The target is the mitochondrial Cx9C motif-containing protein 4 from leotiomyceta.

Target sequence: MAQSSPKNDVDAKPPCHPRACAIQDCLTRNNYNEAKCQDAVKALYECCNAFYERYGDDASTPSCPKPSLLRLKMKQQSEGK

Starting antibody Fv, numbered sequentially along each chain: VH: EVQLQESGAELMKPGASVKISCKATGYTFVFYNIEWIKQRPGHSLEWIGEIDLLLREPYYNEKVKGKVTFTADASSNTAYMQLSSLTSEDSAVYYCARAWNLIDYWGQGTTLTVSS VL: DIELTQSPATLSVTPGDSVSLSCRASQSVGKRLHWYQQKSHESPRLLIKYASELESGIPSRFSGSGSGTDFTLSINSVETEDFGVYFCQQDYDIATTFGGGTKLDIK

All structures and effects described here come from comparing computed models, and none is measured.

The first design carries light I94V, in CDR-L3, where Ile94 rests against target Ser68 and Leu72. With this substitution, the binder is predicted to grip the target about as tightly as the starting baseline does. Valine keeps both contacts, adds target Leu69 and forms a backbone hydrogen bond to Ser68, while heavy Tyr59 loses target Gln76. These changes may offset one another, and the baseline stands.

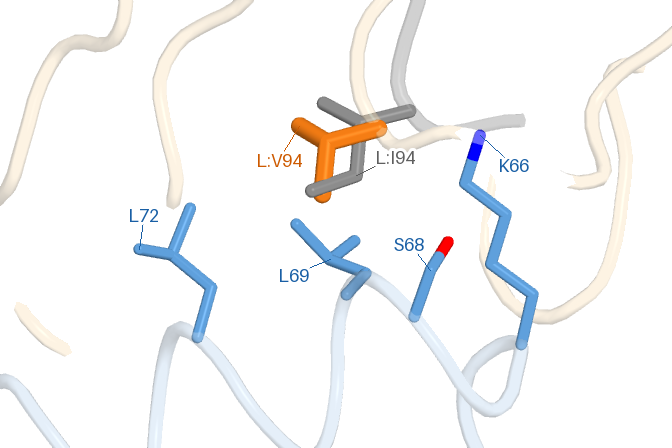
Light I94V near target Lys66, Ser68, Leu69 and Leu72, with the old side chain gray, the new one orange and the target blue. Only one of the repeated predictions is pictured each time, with dashes for its possible hydrogen bonds; the text goes by what most predictions agree on, which may be fewer bonds.

The next design combines heavy N33S + heavy D52N + light R32D. Heavy Asn33 grazes target Leu69 and Lys73, heavy Asp52 forms a salt bridge with that lysine, and light Arg32 lies against target Lys66. The combination seems strongly unfavorable to predicted binding and is dropped. No reliable pose emerges. Neutralizing the partner of Lys73 is a plausible cause, but the three effects cannot be separated.

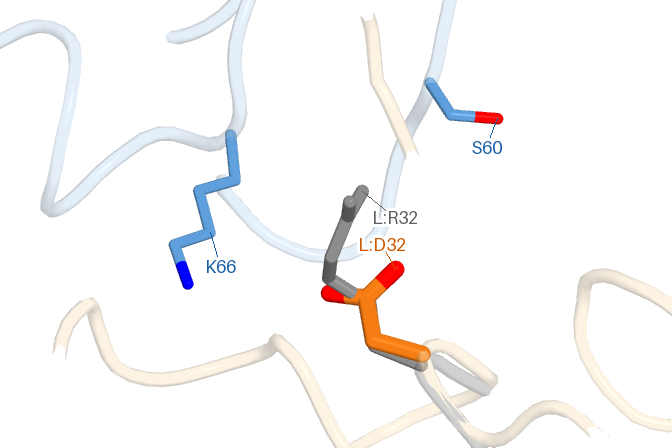
Light R32D, laid onto the baseline pose, near target Ser60 and Lys66.

Light D93R replaces a CDR-L3 aspartate whose backbone hydrogen-bonds to target Lys66. Predicted affinity decreases relative to the baseline, so aspartate stays. The variant cannot be placed with confidence, although a positive charge near that lysine might be repelled.

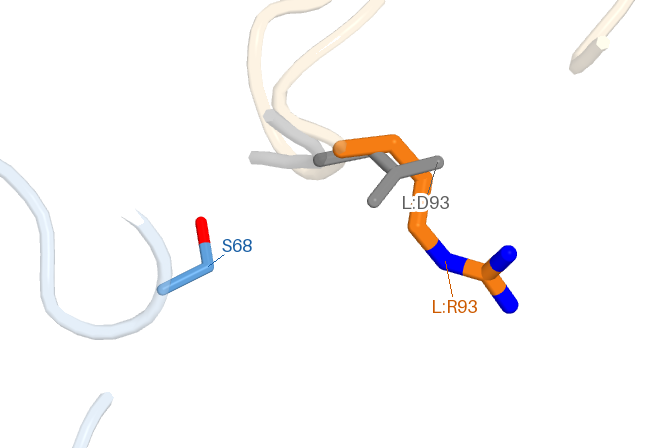
Light D93R near target Ser68.

Heavy N33D + light Y92L changes the CDR-H1 asparagine that brushes target Leu69 and Lys73, and a CDR-L3 tyrosine whose backbone bonds to target Ser68. Once both are made, the binder is expected to grip far more tightly, and this design becomes the baseline. Heavy Asp33 forms a salt bridge with target Lys73, while light Leu92 preserves the backbone bond. Among other shifts, heavy Trp100 gains contact with Lys73 and a backbone bond to target Lys66. A second carboxylate beside Lys73 is the likeliest explanation, though neither substitution is tested alone.

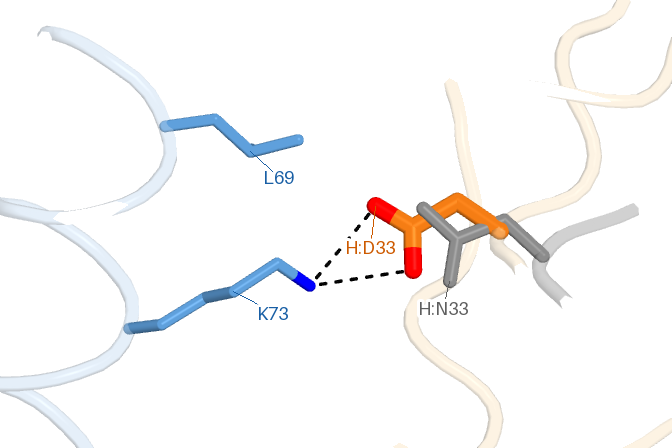
Heavy N33D near target Leu69 and Lys73.

Light I94D replaces an isoleucine that now contacts target Ser68, Leu69 and Leu72 and bonds to Ser68 through its backbone. In the model, this appears highly unfavorable to binding, and it is not kept. Aspartate loses the bond and only skims the target. A charged group probably suits the two leucines poorly, since they cannot replace the water it would have to shed.

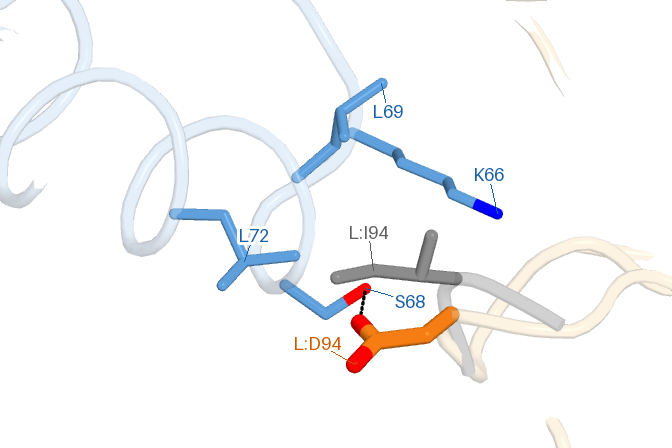
Light I94D near target Lys66, Ser68, Leu69 and Leu72.

In heavy D33K + E50D + L53I, the original Asp33 pairs with target Lys73, while Glu50 and Leu53 of CDR-H2 lightly touch target Leu69 and Glu34, respectively. Computed affinity falls steeply, leaving the baseline unchanged. There is no dependable pose to inspect. Turning a salt bridge into a pair of lysines would plausibly cause repulsion, although the two conservative substitutions may contribute.

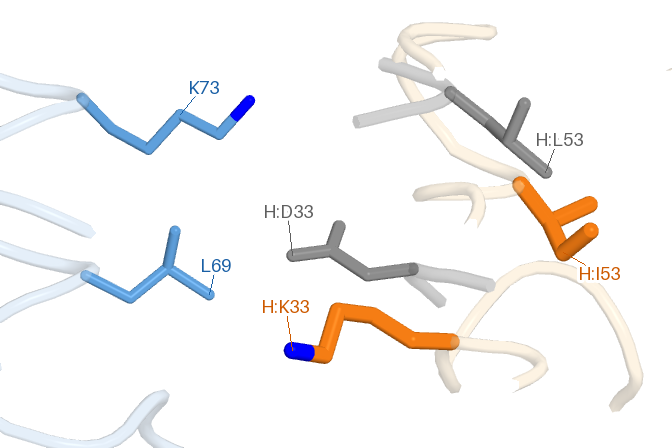
Heavy D33K + L53I, shown with target Leu69 and Lys73.

Heavy R56F + W100F alters two loops. Arg56 in CDR-H2 forms a salt bridge with target Glu34. Trp100 in CDR-H3 lies against target Cys64, Pro65 and Lys73 and bonds to the target backbone at Ser63 and Lys66. With both substitutions, the predicted grip is about as tight as that of the baseline, which is retained. Heavy Phe56 still touches Glu34, and heavy Phe100 meets target Leu44, Ser63, Cys64 and Pro65. Nonpolar packing may compensate for the lost polar bonds.

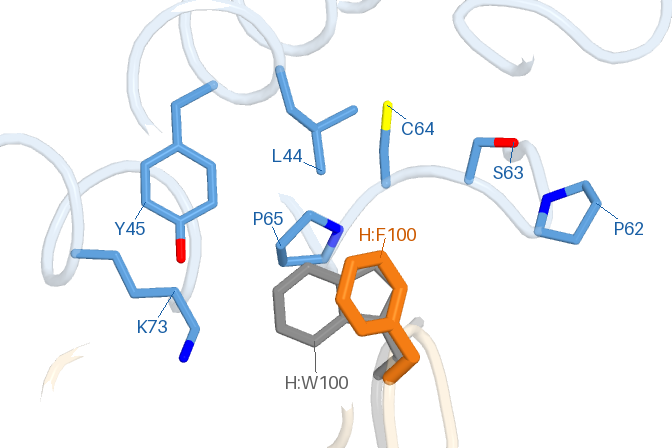
Heavy W100F among target Leu44, Ser63, Cys64, Pro65 and Lys73.

Light I94V is now made in the current baseline, where the isoleucine contacts target Ser68, Leu69 and Leu72. It seems favorable to predicted binding and is carried forward. Valine has the same partners and backbone bond, so the contacts do not explain the gain. This substitution was neutral in the starting design, which suggests that its value depends on the surrounding sequence.

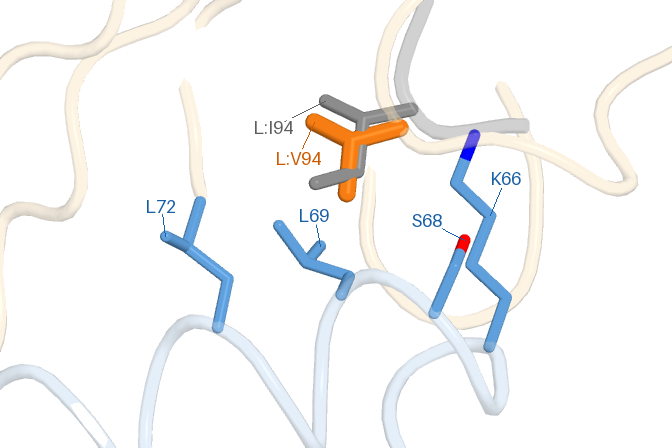
Light I94V beside target Lys66, Ser68, Leu69 and Leu72.

The next design is heavy T28F + heavy A99Q + light L92Y. Heavy Thr28 in CDR-H1 hydrogen-bonds to target Gln24 and touches target Tyr32, heavy Ala99 in CDR-H3 has no steady partner, and the light Leu92 backbone bonds to target Ser68. Predicted affinity increases, and all three substitutions enter the baseline. Phe28 gives up the hydrogen bond but lies against both partners, Gln99 reaches target Leu69, and the restored Tyr92 keeps the backbone bond. The larger side chains may fill the interface better, but their individual shares are unknown.

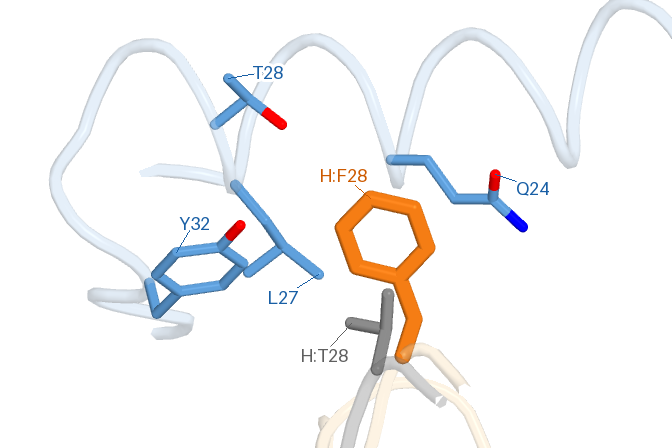
Heavy T28F near target Gln24, Leu27, Thr28 and Tyr32.

Heavy V30P + L53K + R56G changes a CDR-H1 valine resting on target Leu27, a leucine grazing target Glu34, and the arginine paired with that glutamate. Once these are made, the binder is predicted to grip more loosely, and the design is set aside. Heavy Pro30 meets target Tyr32, Lys53 takes over the salt bridge, and Gly56 makes no lasting contact. Heavy Leu55 and Asn101 also lose target Gln77 and Thr61, respectively. The relocated salt bridge apparently fails to make up for the other changes.

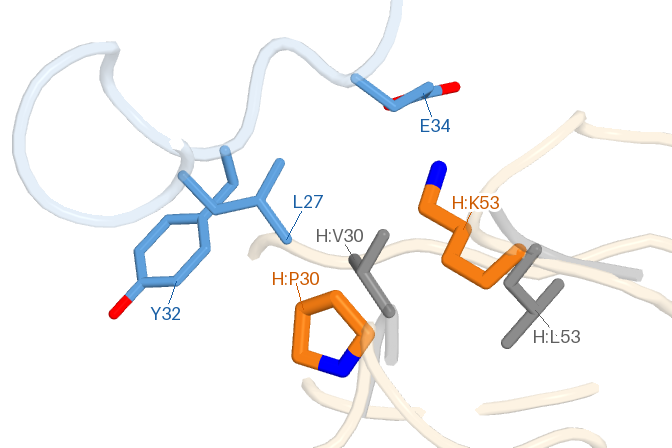
Heavy V30P + L53K near target Leu27, Tyr32 and Glu34.

Heavy L55F + R56K replaces CDR-H2 neighbors, the leucine lying against target Lys73 and Gln77 and the arginine paired with target Glu34. The pair seems inconsequential for modelled binding and is not adopted. Phe55 instead meets target Glu34, Gln38 and Val41, Lys56 has no steady partner, and heavy Leu54 shifts to target Leu27 and Glu34. The loop may have found an alternative packing of similar worth.

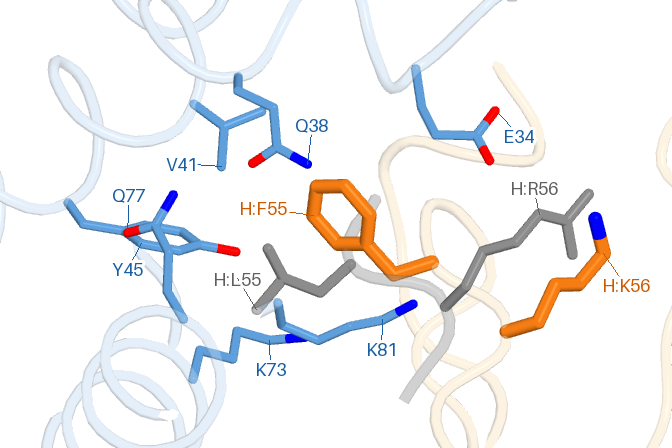
Heavy L55F + R56K with target Glu34, Gln38, Val41, Lys73 and Gln77.

Heavy V30P + L53K again replaces the residues touching target Leu27 and Glu34, this time leaving heavy Arg56 intact. Computed affinity decreases, and the baseline holds. Heavy Pro30 stays on Leu27 and Lys53 hardly reaches Glu34, while heavy Leu55 loses target Gln77. These small changes explain little, but the pair evidently carries a cost even with the arginine present.

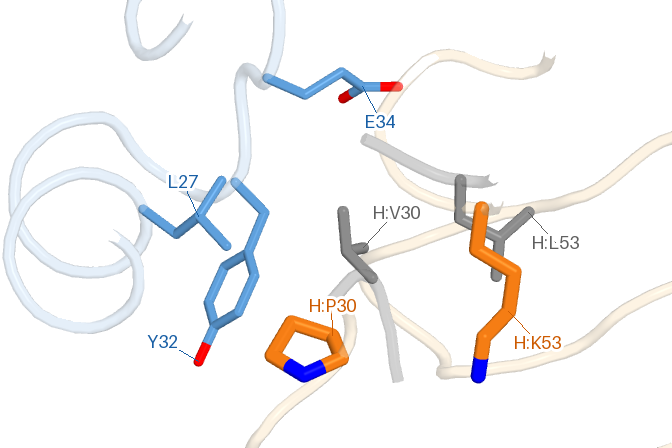
Heavy V30P + L53K beside target Leu27, Tyr32 and Glu34.

Heavy L54T + E57Q + Y59Q lies within CDR-H2. Leu54 contacts target Val41 and bonds through its backbone to target Gln38, while Glu57 and Tyr59 touch target Gln76 and Leu72, respectively. The resulting binder is expected to grip about as tightly as the baseline, which stays in place. Each new side chain keeps its packing partner, although the Gln38 bond and some neighboring contacts disappear. These positions appear to tolerate neutral polar residues.

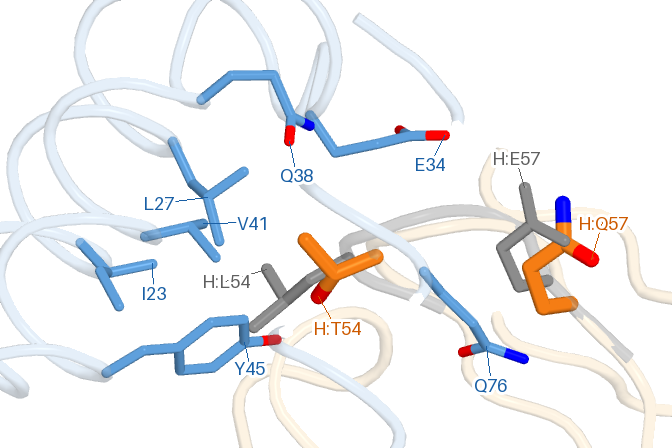
Heavy L54T + E57Q near target Gln38, Val41 and Gln76.

Heavy V30P + E57L changes the valine on target Leu27 and the glutamate on target Gln76. It appears to make little difference to predicted binding and is not carried forward. Pro30 moves to target Tyr32 and Leu57 keeps Gln76, with mixed gains and losses elsewhere. Since proline is tolerated here, heavy L53K becomes the likelier source of the earlier declines, unless Leu57 masks a cost.

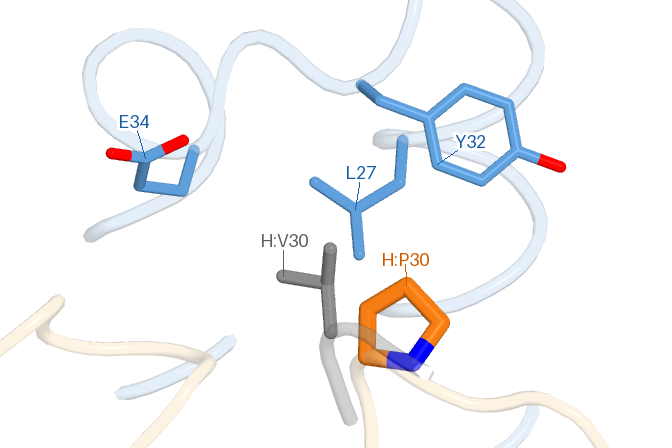
Heavy V30P near target Leu27, Tyr32 and Glu34.

Heavy L55N + light R32Y replaces the leucine against target Lys73 and Gln77 and a CDR-L1 arginine that now touches target Pro67. Predicted affinity drops sharply, and both substitutions are discarded. Light Tyr32 keeps Pro67 and bonds to the backbone of target Asp57, but heavy Asn55 makes only glancing contacts. Heavy Phe31, Gln99 and Asn101 each lose a partner as well. Because phenylalanine was tolerated at heavy position 55, lost hydrophobic bulk is a reasonable explanation, though the light substitution may share responsibility.

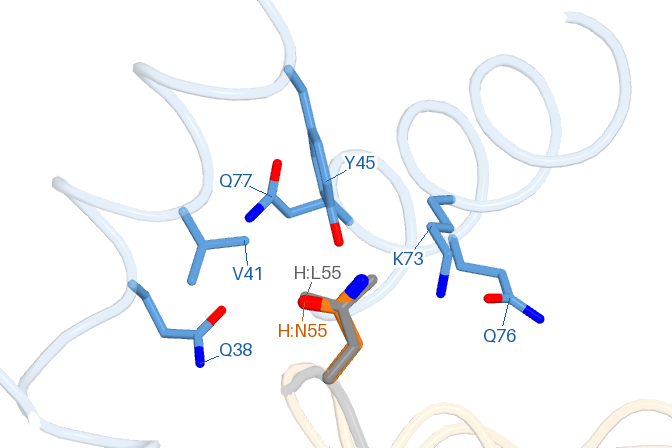
Heavy L55N among target Gln38, Val41, Tyr45, Lys73 and Gln77.

Heavy N101Y replaces a CDR-H3 asparagine that hydrogen-bonds to target Tyr52 and to the target backbone at Thr61 and Cys64. Once it is made, the modelled grip is about as tight as before, so asparagine remains. Tyrosine rests against target Thr61 and Pro62, apparently trading hydrogen bonds for packing of comparable value.

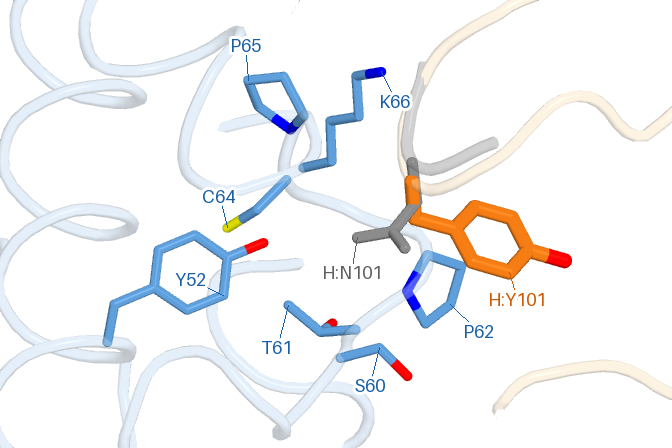
Heavy N101Y near target Tyr52, Thr61, Pro62 and Cys64.

The best design overall carries heavy T28F + N33D + A99Q and light I94V, with light position 92 back at its original tyrosine. It is predicted to bind far better than the starting antibody, with a confidently modelled interface.

Final sequence: VH: EVQLQESGAELMKPGASVKISCKATGYFFVFYDIEWIKQRPGHSLEWIGEIDLLLREPYYNEKVKGKVTFTADASSNTAYMQLSSLTSEDSAVYYCARQWNLIDYWGQGTTLTVSS VL: DIELTQSPATLSVTPGDSVSLSCRASQSVGKRLHWYQQKSHESPRLLIKYASELESGIPSRFSGSGSGTDFTLSINSVETEDFGVYFCQQDYDVATTFGGGTKLDIK

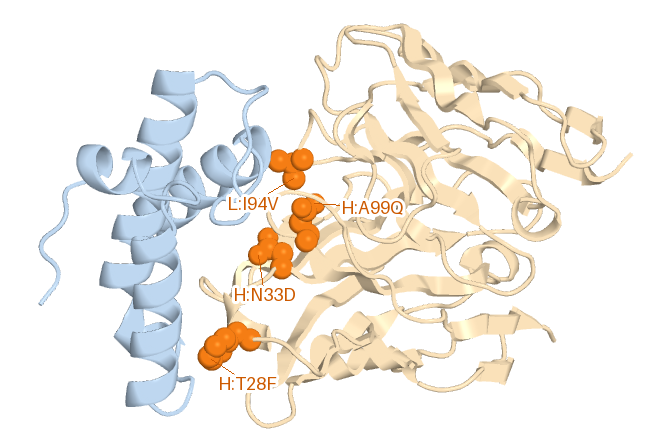
The whole final complex, with the target pale blue, the binder pale orange and the side chains that differ from the start as orange spheres.

Against this target, the predictions favor acidic side chains at heavy positions 33 and 52, both paired with target Lys73, and a hydrophobic residue at heavy position 55 beside them. At light position 94 they favor a compact nonpolar side chain, valine being the best tried, against target Leu69 and Leu72. The backbone of light residues 91 to 94 holds target Lys66 and Ser68, while an aromatic residue at heavy position 100 covers the target loop around Cys64 and Pro65. Heavy Phe28 on target Gln24 and Tyr32, heavy Gln99 on target Leu69, and light Tyr92 are favored as a group.

Heavy positions 54, 56, 57, 59 and 101 accept some variation without predicted gain. The clearest substitutions to avoid are aspartate at light position 94 and arginine at light position 93. Combined substitutions also argue, less directly, against removing or reversing the negative charges around target Lys73, placing asparagine at heavy position 55 or lysine at heavy position 53, and replacing light Arg32.